Client: The target is biotin--[biotin carboxyl-carrier protein] ligase from Burkholderiales.

Target sequence: MNTSSAFTLPSPRDMMAELRTRLPHFPQIRWVDSTESTNADLLALARQESGPRVRPWLLGAHLQSRGRGRAGRTWENSIGANLMFSCAFDIFLPTRQLPTLSPLSGLATTEALRQFVEPALRNRLAMKWPNDVLWDQAKLSGILVEATRASAAPSSSDHHVVIIGVGLNLREAATLSQNTQRAIADWSNIAEHSQQASLARCSDIVAKVAQSLYLSLNHVTAQGFADLPNRYAQVDALIGQQVHIIDNGQVLHTGIVTGINTSGQLLLRHPDGSERAVTVGEVSVRAQR

Starting minibinder: MKKYKLTIEIDYGGGNVFSFFEQSPLDRDELIEEAKEIFKEIAEYFGDEYLASVVIADDDDEDDYEYFRYRITKDEDGEDNYKVTELEDD

Predicted starting complex, target first:
Amino acid sequence: MNTSSAFTLPSPRDMMAELRTRLPHFPQIRWVDSTESTNADLLALARQESGPRVRPWLLGAHLQSRGRGRAGRTWENSIGANLMFSCAFDIFLPTRQLPTLSPLSGLATTEALRQFVEPALRNRLAMKWPNDVLWDQAKLSGILVEATRASAAPSSSDHHVVIIGVGLNLREAATLSQNTQRAIADWSNIAEHSQQASLARCSDIVAKVAQSLYLSLNHVTAQGFADLPNRYAQVDALIGQQVHIIDNGQVLHTGIVTGINTSGQLLLRHPDGSERAVTVGEVSVRAQR
Amino acid sequence: MKKYKLTIEIDYGGGNVFSFFEQSPLDRDELIEEAKEIFKEIAEYFGDEYLASVVIADDDDEDDYEYFRYRITKDEDGEDNYKVTELEDD
């Protein structure tokens, strides 16, 4: 299978120009060579008293460092190996509903990415609750959702700024798998099987994901979350699988994943036939490679 | 005016998380109390207990931070439907 390098990351200037054409309803689109965190940058901008007020915003970077102590640290990835960006959206939802946006954002991202592969391959792109996108059970992308109250809004307001960060591996997954002790996939793995994926430009991928996030947030603001479980079931990597709920190395219980509920909680069918949401915060659910 | 950075993480099972970030000229204790109100609002939606954590730091000195863990449970005797109890690590 011949693959072009259409998904090669262009210069930040070219990326911005392409994205502005594809996302005309985003009044601010920036792409930089390097920053610590695109999520942190958009959060800081959203909280500036004198900053711009009209959203949505998009900020991407060719390279992100994570955490403190940047000096003397080698970059975790090569320039051009990862596609990393954040979007900021105004959202008008009660604070209690904001945590559901994490699995929603992963769902919207997965749906967008599936548009770049042939229908027969789409089931290999799946969502691992609550925020990982997988190709063939290996992590392709991670999603991070953060929020703050809109600037100057009273604490009882439903007006928030939600920052959704997306990281997607473009190449060098074998190096990342070695360093992180987990199975990592990249877009080049997909392009080996999919001509559509091999022809996707980075700006096409970013624009499709950003638009899918925007439409999904608008949908839940207008219509609520009633259709979330059915939508999520179409991309759910865990549905039908037996999983363990583990805390401090001990299995607390085991069940078969039946999906998520309208709050975005993972649902398990227990051996007694009952279906219960996973509610304990110290427990993690992990899928095998 | 002194500012604090507060990050709230809500773990609703499976090891992941929604982060809610707050920055305010409120004093440290008032900001933590506002975080607890957020925890109760989220509990109303979940309808069950969960765990949450707070990282709070002076905006000017991010290396000197405090970390707290909380359990949110139903409070059948109180004014609110839920109460927030600090957990001890170890």

Consultant: Every structure and effect on binding here is computed, not measured.

Client: In the first round, does binding get worse or better with binder phenylalanine 20 to tyrosine and isoleucine 42 to alanine?

Consultant: Worse, most likely. Tyr20, on the second strand, keeps its packing and adds hydrogen bonds to target Arg149 and His160. But Ala42, on the first helix, no longer reaches target Pro99. That lost hydrophobic contact may outweigh the new bonds, though the edits aren't separated.

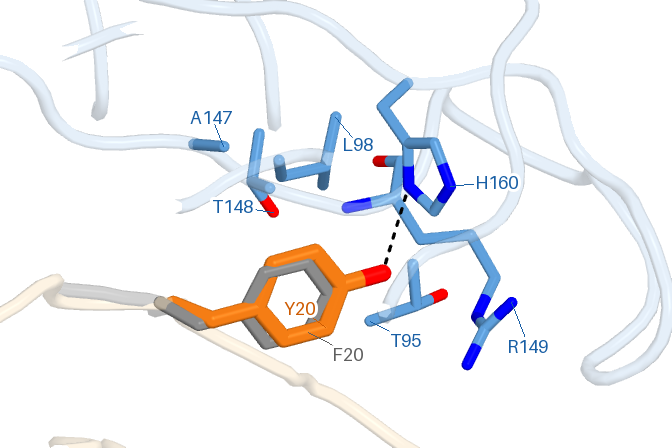
Phenylalanine 20 to tyrosine near target Leu98, Arg149 and His160, with the old side chain gray, the new one orange and target residues blue. In every panel, a dashed line is a polar contact in that particular model; some don't hold up in repeat predictions, and the text doesn't count them.

Client: Briefly: phenylalanine 20 to tyrosine with glutamate 41 to valine, and binding?

Consultant: Predicted to impair it. Val41 settles against target Arg96, but Tyr20 keeps only target Thr148, losing Leu98, Ala147 and His160. The hydroxyl may suit this partly hydrophobic patch poorly. The starting design stays.

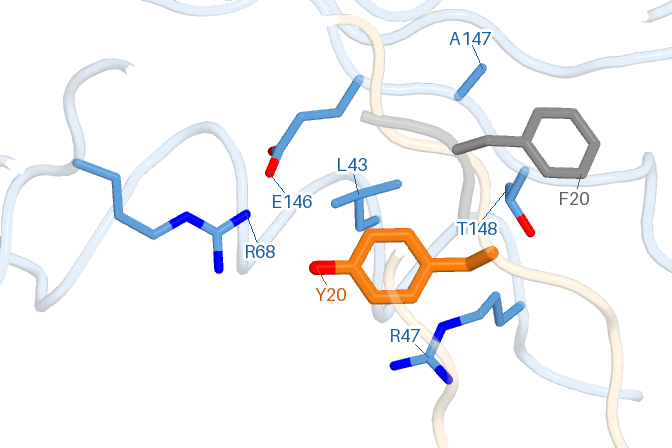
Phenylalanine 20 to tyrosine near target Ala147 and Thr148, with the old binder laid onto the new pose.

Client: Do phenylalanine 18 to tyrosine and tyrosine 45 to lysine weaken binding?

Consultant: Yes, the prediction says they do. Binder Phe18 sits among target Leu98, Pro99, Val145 and Ala147, all nonpolar, and Tyr18 loses Pro99 and Val145. Lys45 gives up target Gln97 and Ser263 and puts a positive charge beside Arg96. Either change could cost.

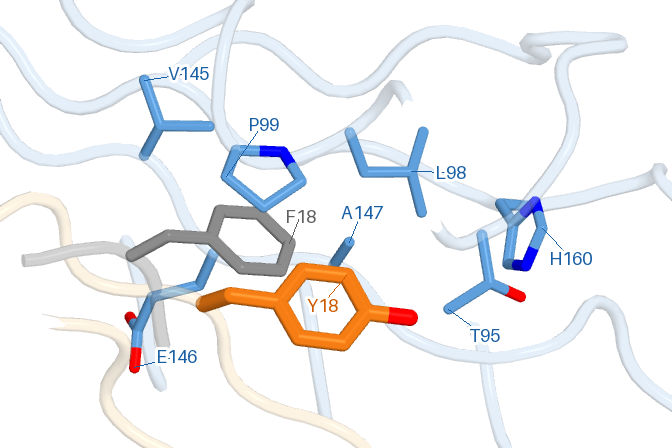
Phenylalanine 18 to tyrosine among target Leu98, Pro99, Val145 and Ala147.

Client: Is binding worse or better with phenylalanine 20 to leucine and phenylalanine 21 to histidine?

Consultant: Better, most likely. His21 keeps the backbone bonds to target Ala147 and Thr148 and the packing on Leu43, while its polar ring adds a hydrogen bond to Glu146. Leu20 touches only target Ala147, so a large ring seems dispensable there. The new bond may help, but credit is shared. Both edits carry forward into the best design so far.

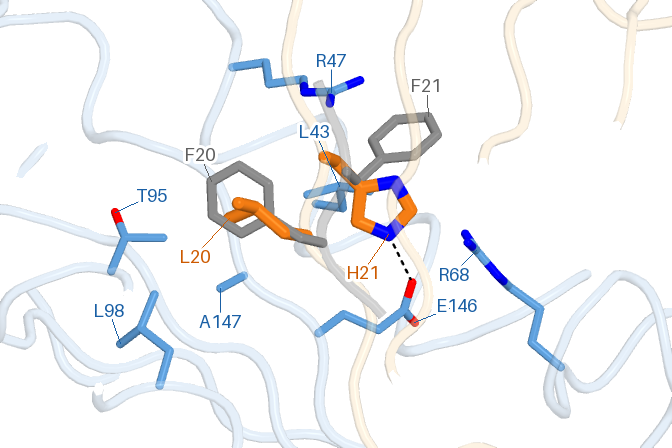
Phenylalanine 20 to leucine and phenylalanine 21 to histidine near target Leu43, Glu146 and Ala147.

Client: What do phenylalanine 18 to tyrosine and glutamine 23 to asparagine do to binding?

Consultant: Impair it, by prediction. Tyr18 again loses target Pro99 and Val145, and the shorter Asn23 drops a faint contact with target Arg47. Binder Val17 also loses its backbone bond to target Ser102. The repeated loss at 18 suggests that pocket dislikes a hydroxyl.

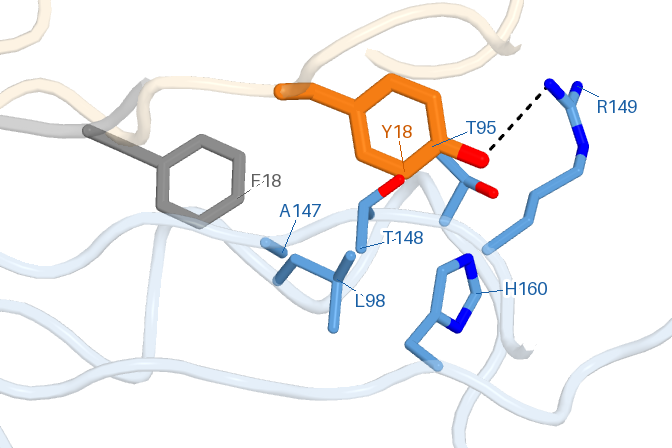
Phenylalanine 18 to tyrosine near target Leu98 and Ala147, with the old binder laid onto the new pose.

Client: Is binding weakened by glutamate 22 to leucine and valine 54 to isoleucine?

Consultant: No, they are expected to strengthen it. Leu22 gives up a salt bridge to target Arg149 and merely grazes Arg47, while Ile54, on the third strand, stays off the target. Binder Ile38 gains packing on target Thr95, but the contacts don't clearly explain the improvement. Both edits are kept.

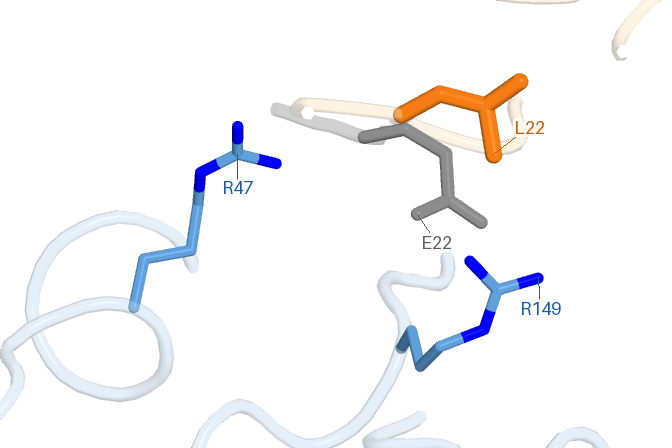
Glutamate 22 to leucine near target Arg47 and Arg149.

Client: Worse or better with glutamate 34 to lysine and tyrosine 45 to serine?

Consultant: Most likely neither. On the first helix, Lys34 replaces a salt bridge to target Arg149 with a like charge nearby. Ser45 loses some of the ring's packing but adds a side-chain hydrogen bond to target Ser263, which may compensate. Neither edit is kept.

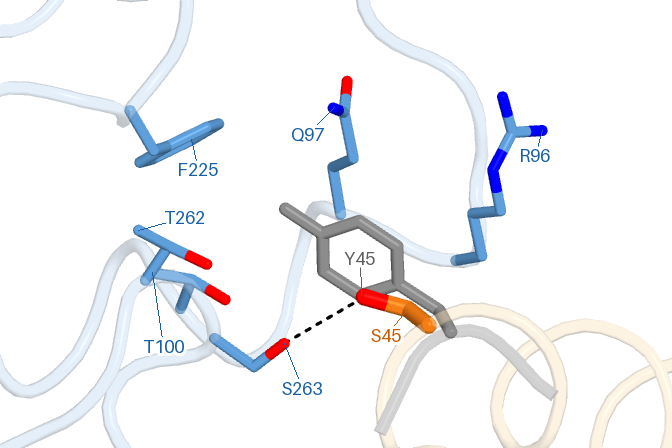
Tyrosine 45 to serine near target Arg96, Gln97 and Ser263.

Client: Briefly: histidine 21 to tyrosine plus glutamate 34 to tyrosine?

Consultant: They are predicted to impair binding severely. Tyr21 retains histidine's hydrogen bonds and packs more widely, while Tyr34 trades the salt bridge to target Arg149 for a hydrogen bond. Lysine also broke that bridge with no net penalty, so the contacts don't explain so large a fall.

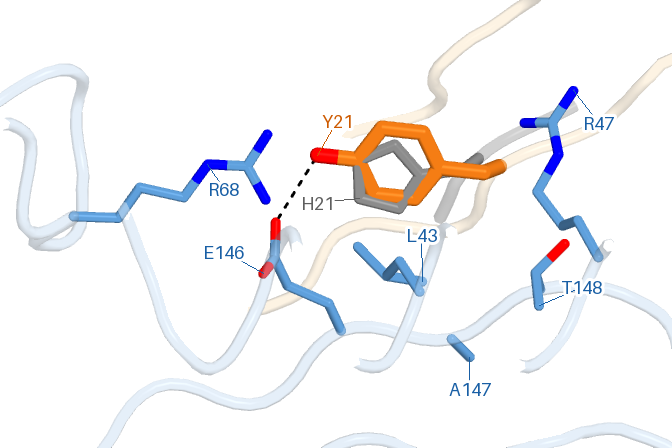
Histidine 21 to tyrosine near target Leu43, Glu146, Ala147 and Thr148.

Client: Do glycine 14 to methionine and phenylalanine 18 to tyrosine weaken binding?

Consultant: Yes, in the prediction. Met14, in the loop between the first two strands, gains packing on target Trp129, Pro130, Glu282 and Val283, plus backbone bonds to Arg70 and Gly281. Tyr18 keeps its neighbors this time, so lost contacts aren't the explanation. Burying its hydroxyl could be costly, since every variant with Tyr18 fares worse, but it never appears alone.

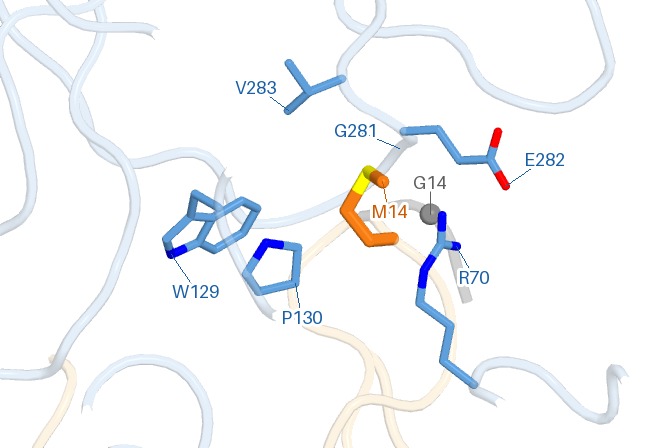
Glycine 14 to methionine near target Arg70, Trp129, Pro130 and Glu282.

Client: Does binding get worse or better with tyrosine 12 to leucine and glycine 14 to asparagine?

Consultant: Better, most likely. Leu12, on the first strand, keeps only target Pro130 from tyrosine's broad footprint and loses a hydrogen bond to Pro99. Where glycine hardly touched, Asn14 hydrogen-bonds to the backbone of target Trp129 and Val283. Its amide may anchor the loop, though neither edit is isolated. Both join the best design so far.

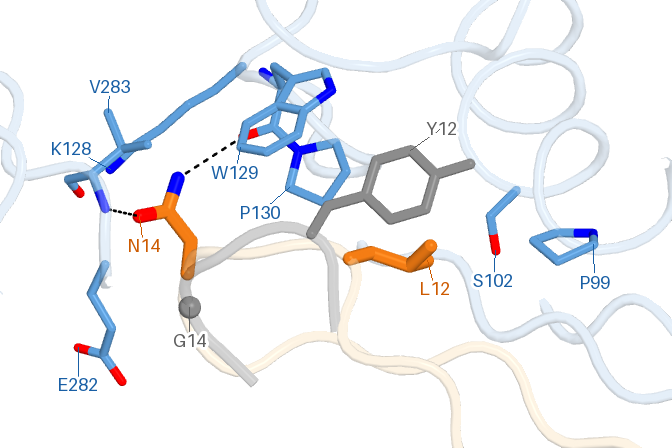
Tyrosine 12 to leucine and glycine 14 to asparagine near target Pro99, Trp129, Pro130 and Val283.

Client: And the effect of valine 17 to threonine with glutamine 23 to aspartate?

Consultant: Essentially none is predicted. Like valine, Thr17 only brushes target Leu144 and Val145. Asp23 loses glutamine's hydrogen bond to target Arg47 despite its complementary charge, so that bond may matter little. The best design so far stands.

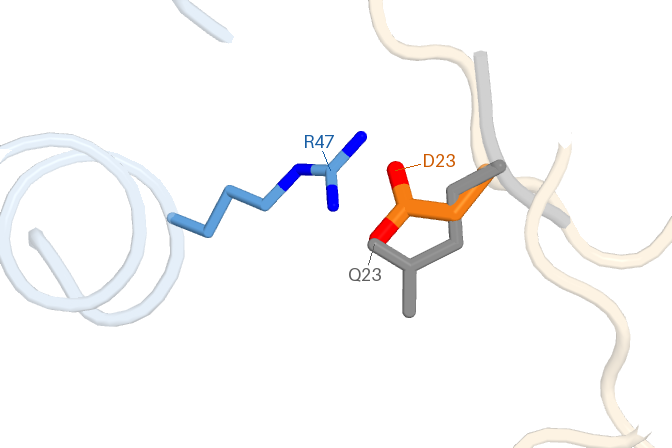
Glutamine 23 to aspartate near target Arg47.

Client: Do valine 55 to isoleucine and tyrosine 67 to glutamate weaken binding?

Consultant: No, predicted binding looks unaffected. These positions, on the third and fourth strands, make no lasting contact with the target before or after, which probably explains it. They aren't carried forward.

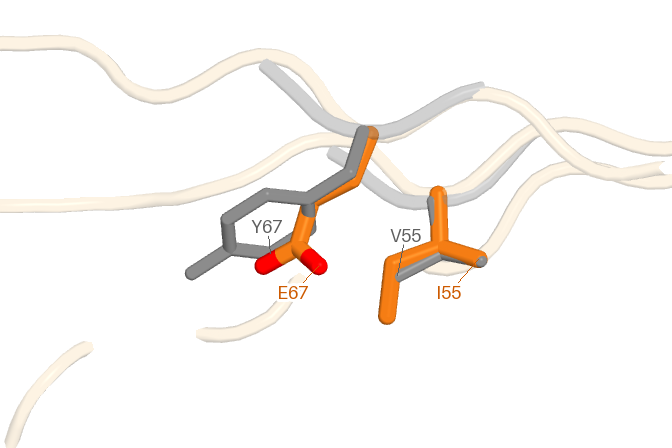
Tyrosine 67 to glutamate and valine 55 to isoleucine, with no target residue close enough to draw.

Client: Is it worse or better with lysine 5 to tyrosine and threonine 7 to valine?

Consultant: Most likely neither. On the first strand, Tyr5 just reaches target Arg47 and Val7 stays clear. The binder's helix trades some contacts, with Ile38 leaving target Thr95 and Tyr45 gaining Thr262, to no evident net effect. Neither edit stays.

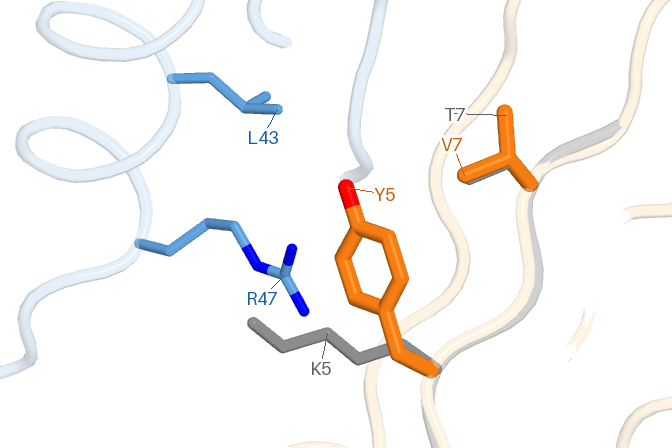
Lysine 5 to tyrosine and threonine 7 to valine, with target Leu43 and Arg47.

Client: Briefly: glutamate 9 to leucine with tyrosine 50 to lysine, and binding?

Consultant: Expected to impair it. Position 9 stays off the target, and position 50 only shifts from grazing target Thr279 to grazing Gln265. Elsewhere, backbone bonds vanish between binder Ser19 and target Val145, and between binder Tyr45 and target Ser263. The damage may therefore be indirect.

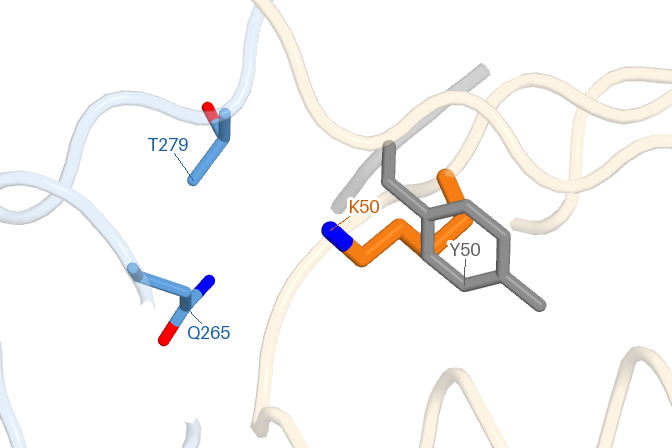
Tyrosine 50 to lysine near target Gln265 and Thr279.

Client: Do tyrosine 50 to aspartate and tyrosine 65 to tryptophan weaken binding?

Consultant: Yes, and the predicted loss is large. Asp50 hardly meets target Thr279 and Gly281, and Trp65, in a loop, has no steady target contact. Binder Ser19 again loses its bond to target Val145, and binder Ile42 and Tyr45 leave target Arg96. With either charge at 50 faring badly, Tyr50 may support the binder's shape, though the partner edits could contribute.

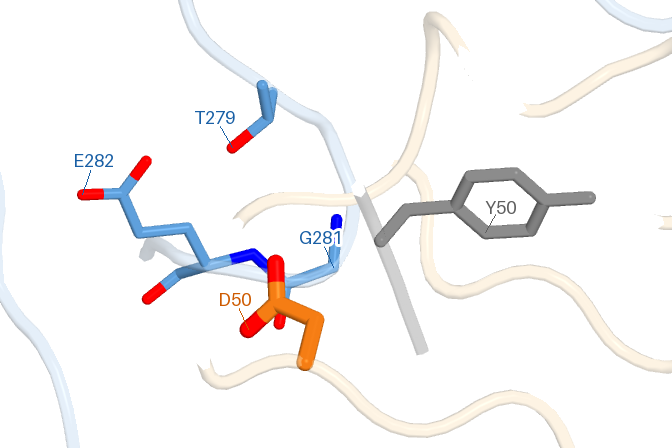
Tyrosine 50 to aspartate near target Thr279, Gly281 and Glu282, with the old binder laid onto the new pose.

Client: Does binding get worse or better with valine 17 to threonine and valine 55 to isoleucine?

Consultant: Most likely neither. Thr17 remains at the fringe of target Leu144 and Val145, and Ile55 stays out of contact. Each also appears in an earlier neutral round, so both seem tolerated, but neither is kept.

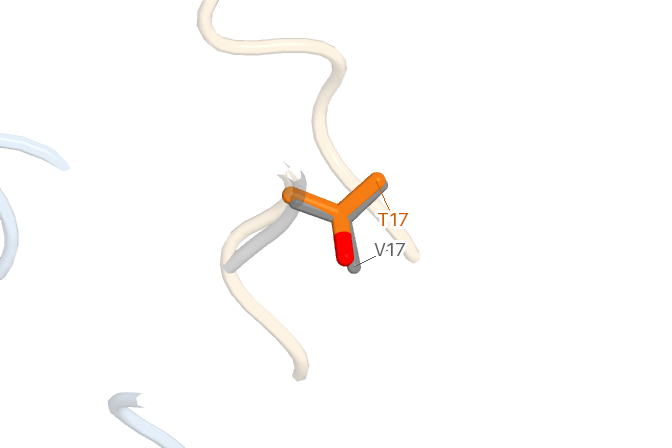
Valine 17 to threonine, with no target residue close enough to draw.

Client: Which design is best overall?

Consultant: The one carrying Leu12, Asn14, Leu20, His21, Leu22 and Ile54. It is predicted to bind far better than the start, with a confidently modelled interface.

Final sequence: MKKYKLTIEIDLGNGNVFSLHLQSPLDRDELIEEAKEIFKEIAEYFGDEYLASIVIADDDDEDDYEYFRYRITKDEDGEDNYKVTELEDD

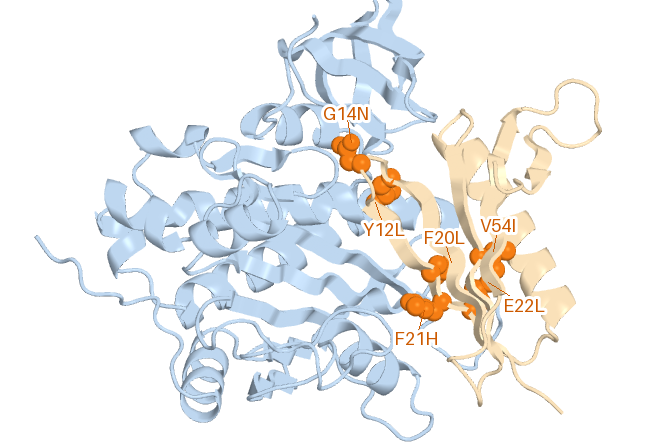
The final complex, with the target pale blue, the binder pale orange and side chains that differ from the start as orange spheres.

Client: So what does this target want from a binder?

Consultant: The predictions favor a strand whose backbone pairs with target Val145 and Ala147, here through binder Ser19 and His21. Along it, they favor a nonpolar ring at 18 for the pocket by target Leu98 and Pro99, a modest hydrophobic residue at 20, and a compact polar ring at 21 to reach target Glu146. Near the loop, they favor leucine at 12 against target Pro130, with an amide at 14 bonding to the backbone of target Trp129 and Val283.

On the helix, binder Ile38, Ile42, Tyr45 and Phe46 cover target Thr95, Arg96, Pro99, Ser263 and Gln265. Hydrophobic bulk seems useful at 42, while 45 may accept a small hydrogen bonder. Binder Glu34 pairs with target Arg149 and Gln23 with Arg47, but neither looks essential.

The predictions discourage tyrosine at 18 or 20, alanine at 42, lysine at 45, a charge at 50, and tyrosines at 21 and 34 together. Since edits always come in pairs, each single-position preference is an inference, and extra contacts alone don't ensure better predicted binding.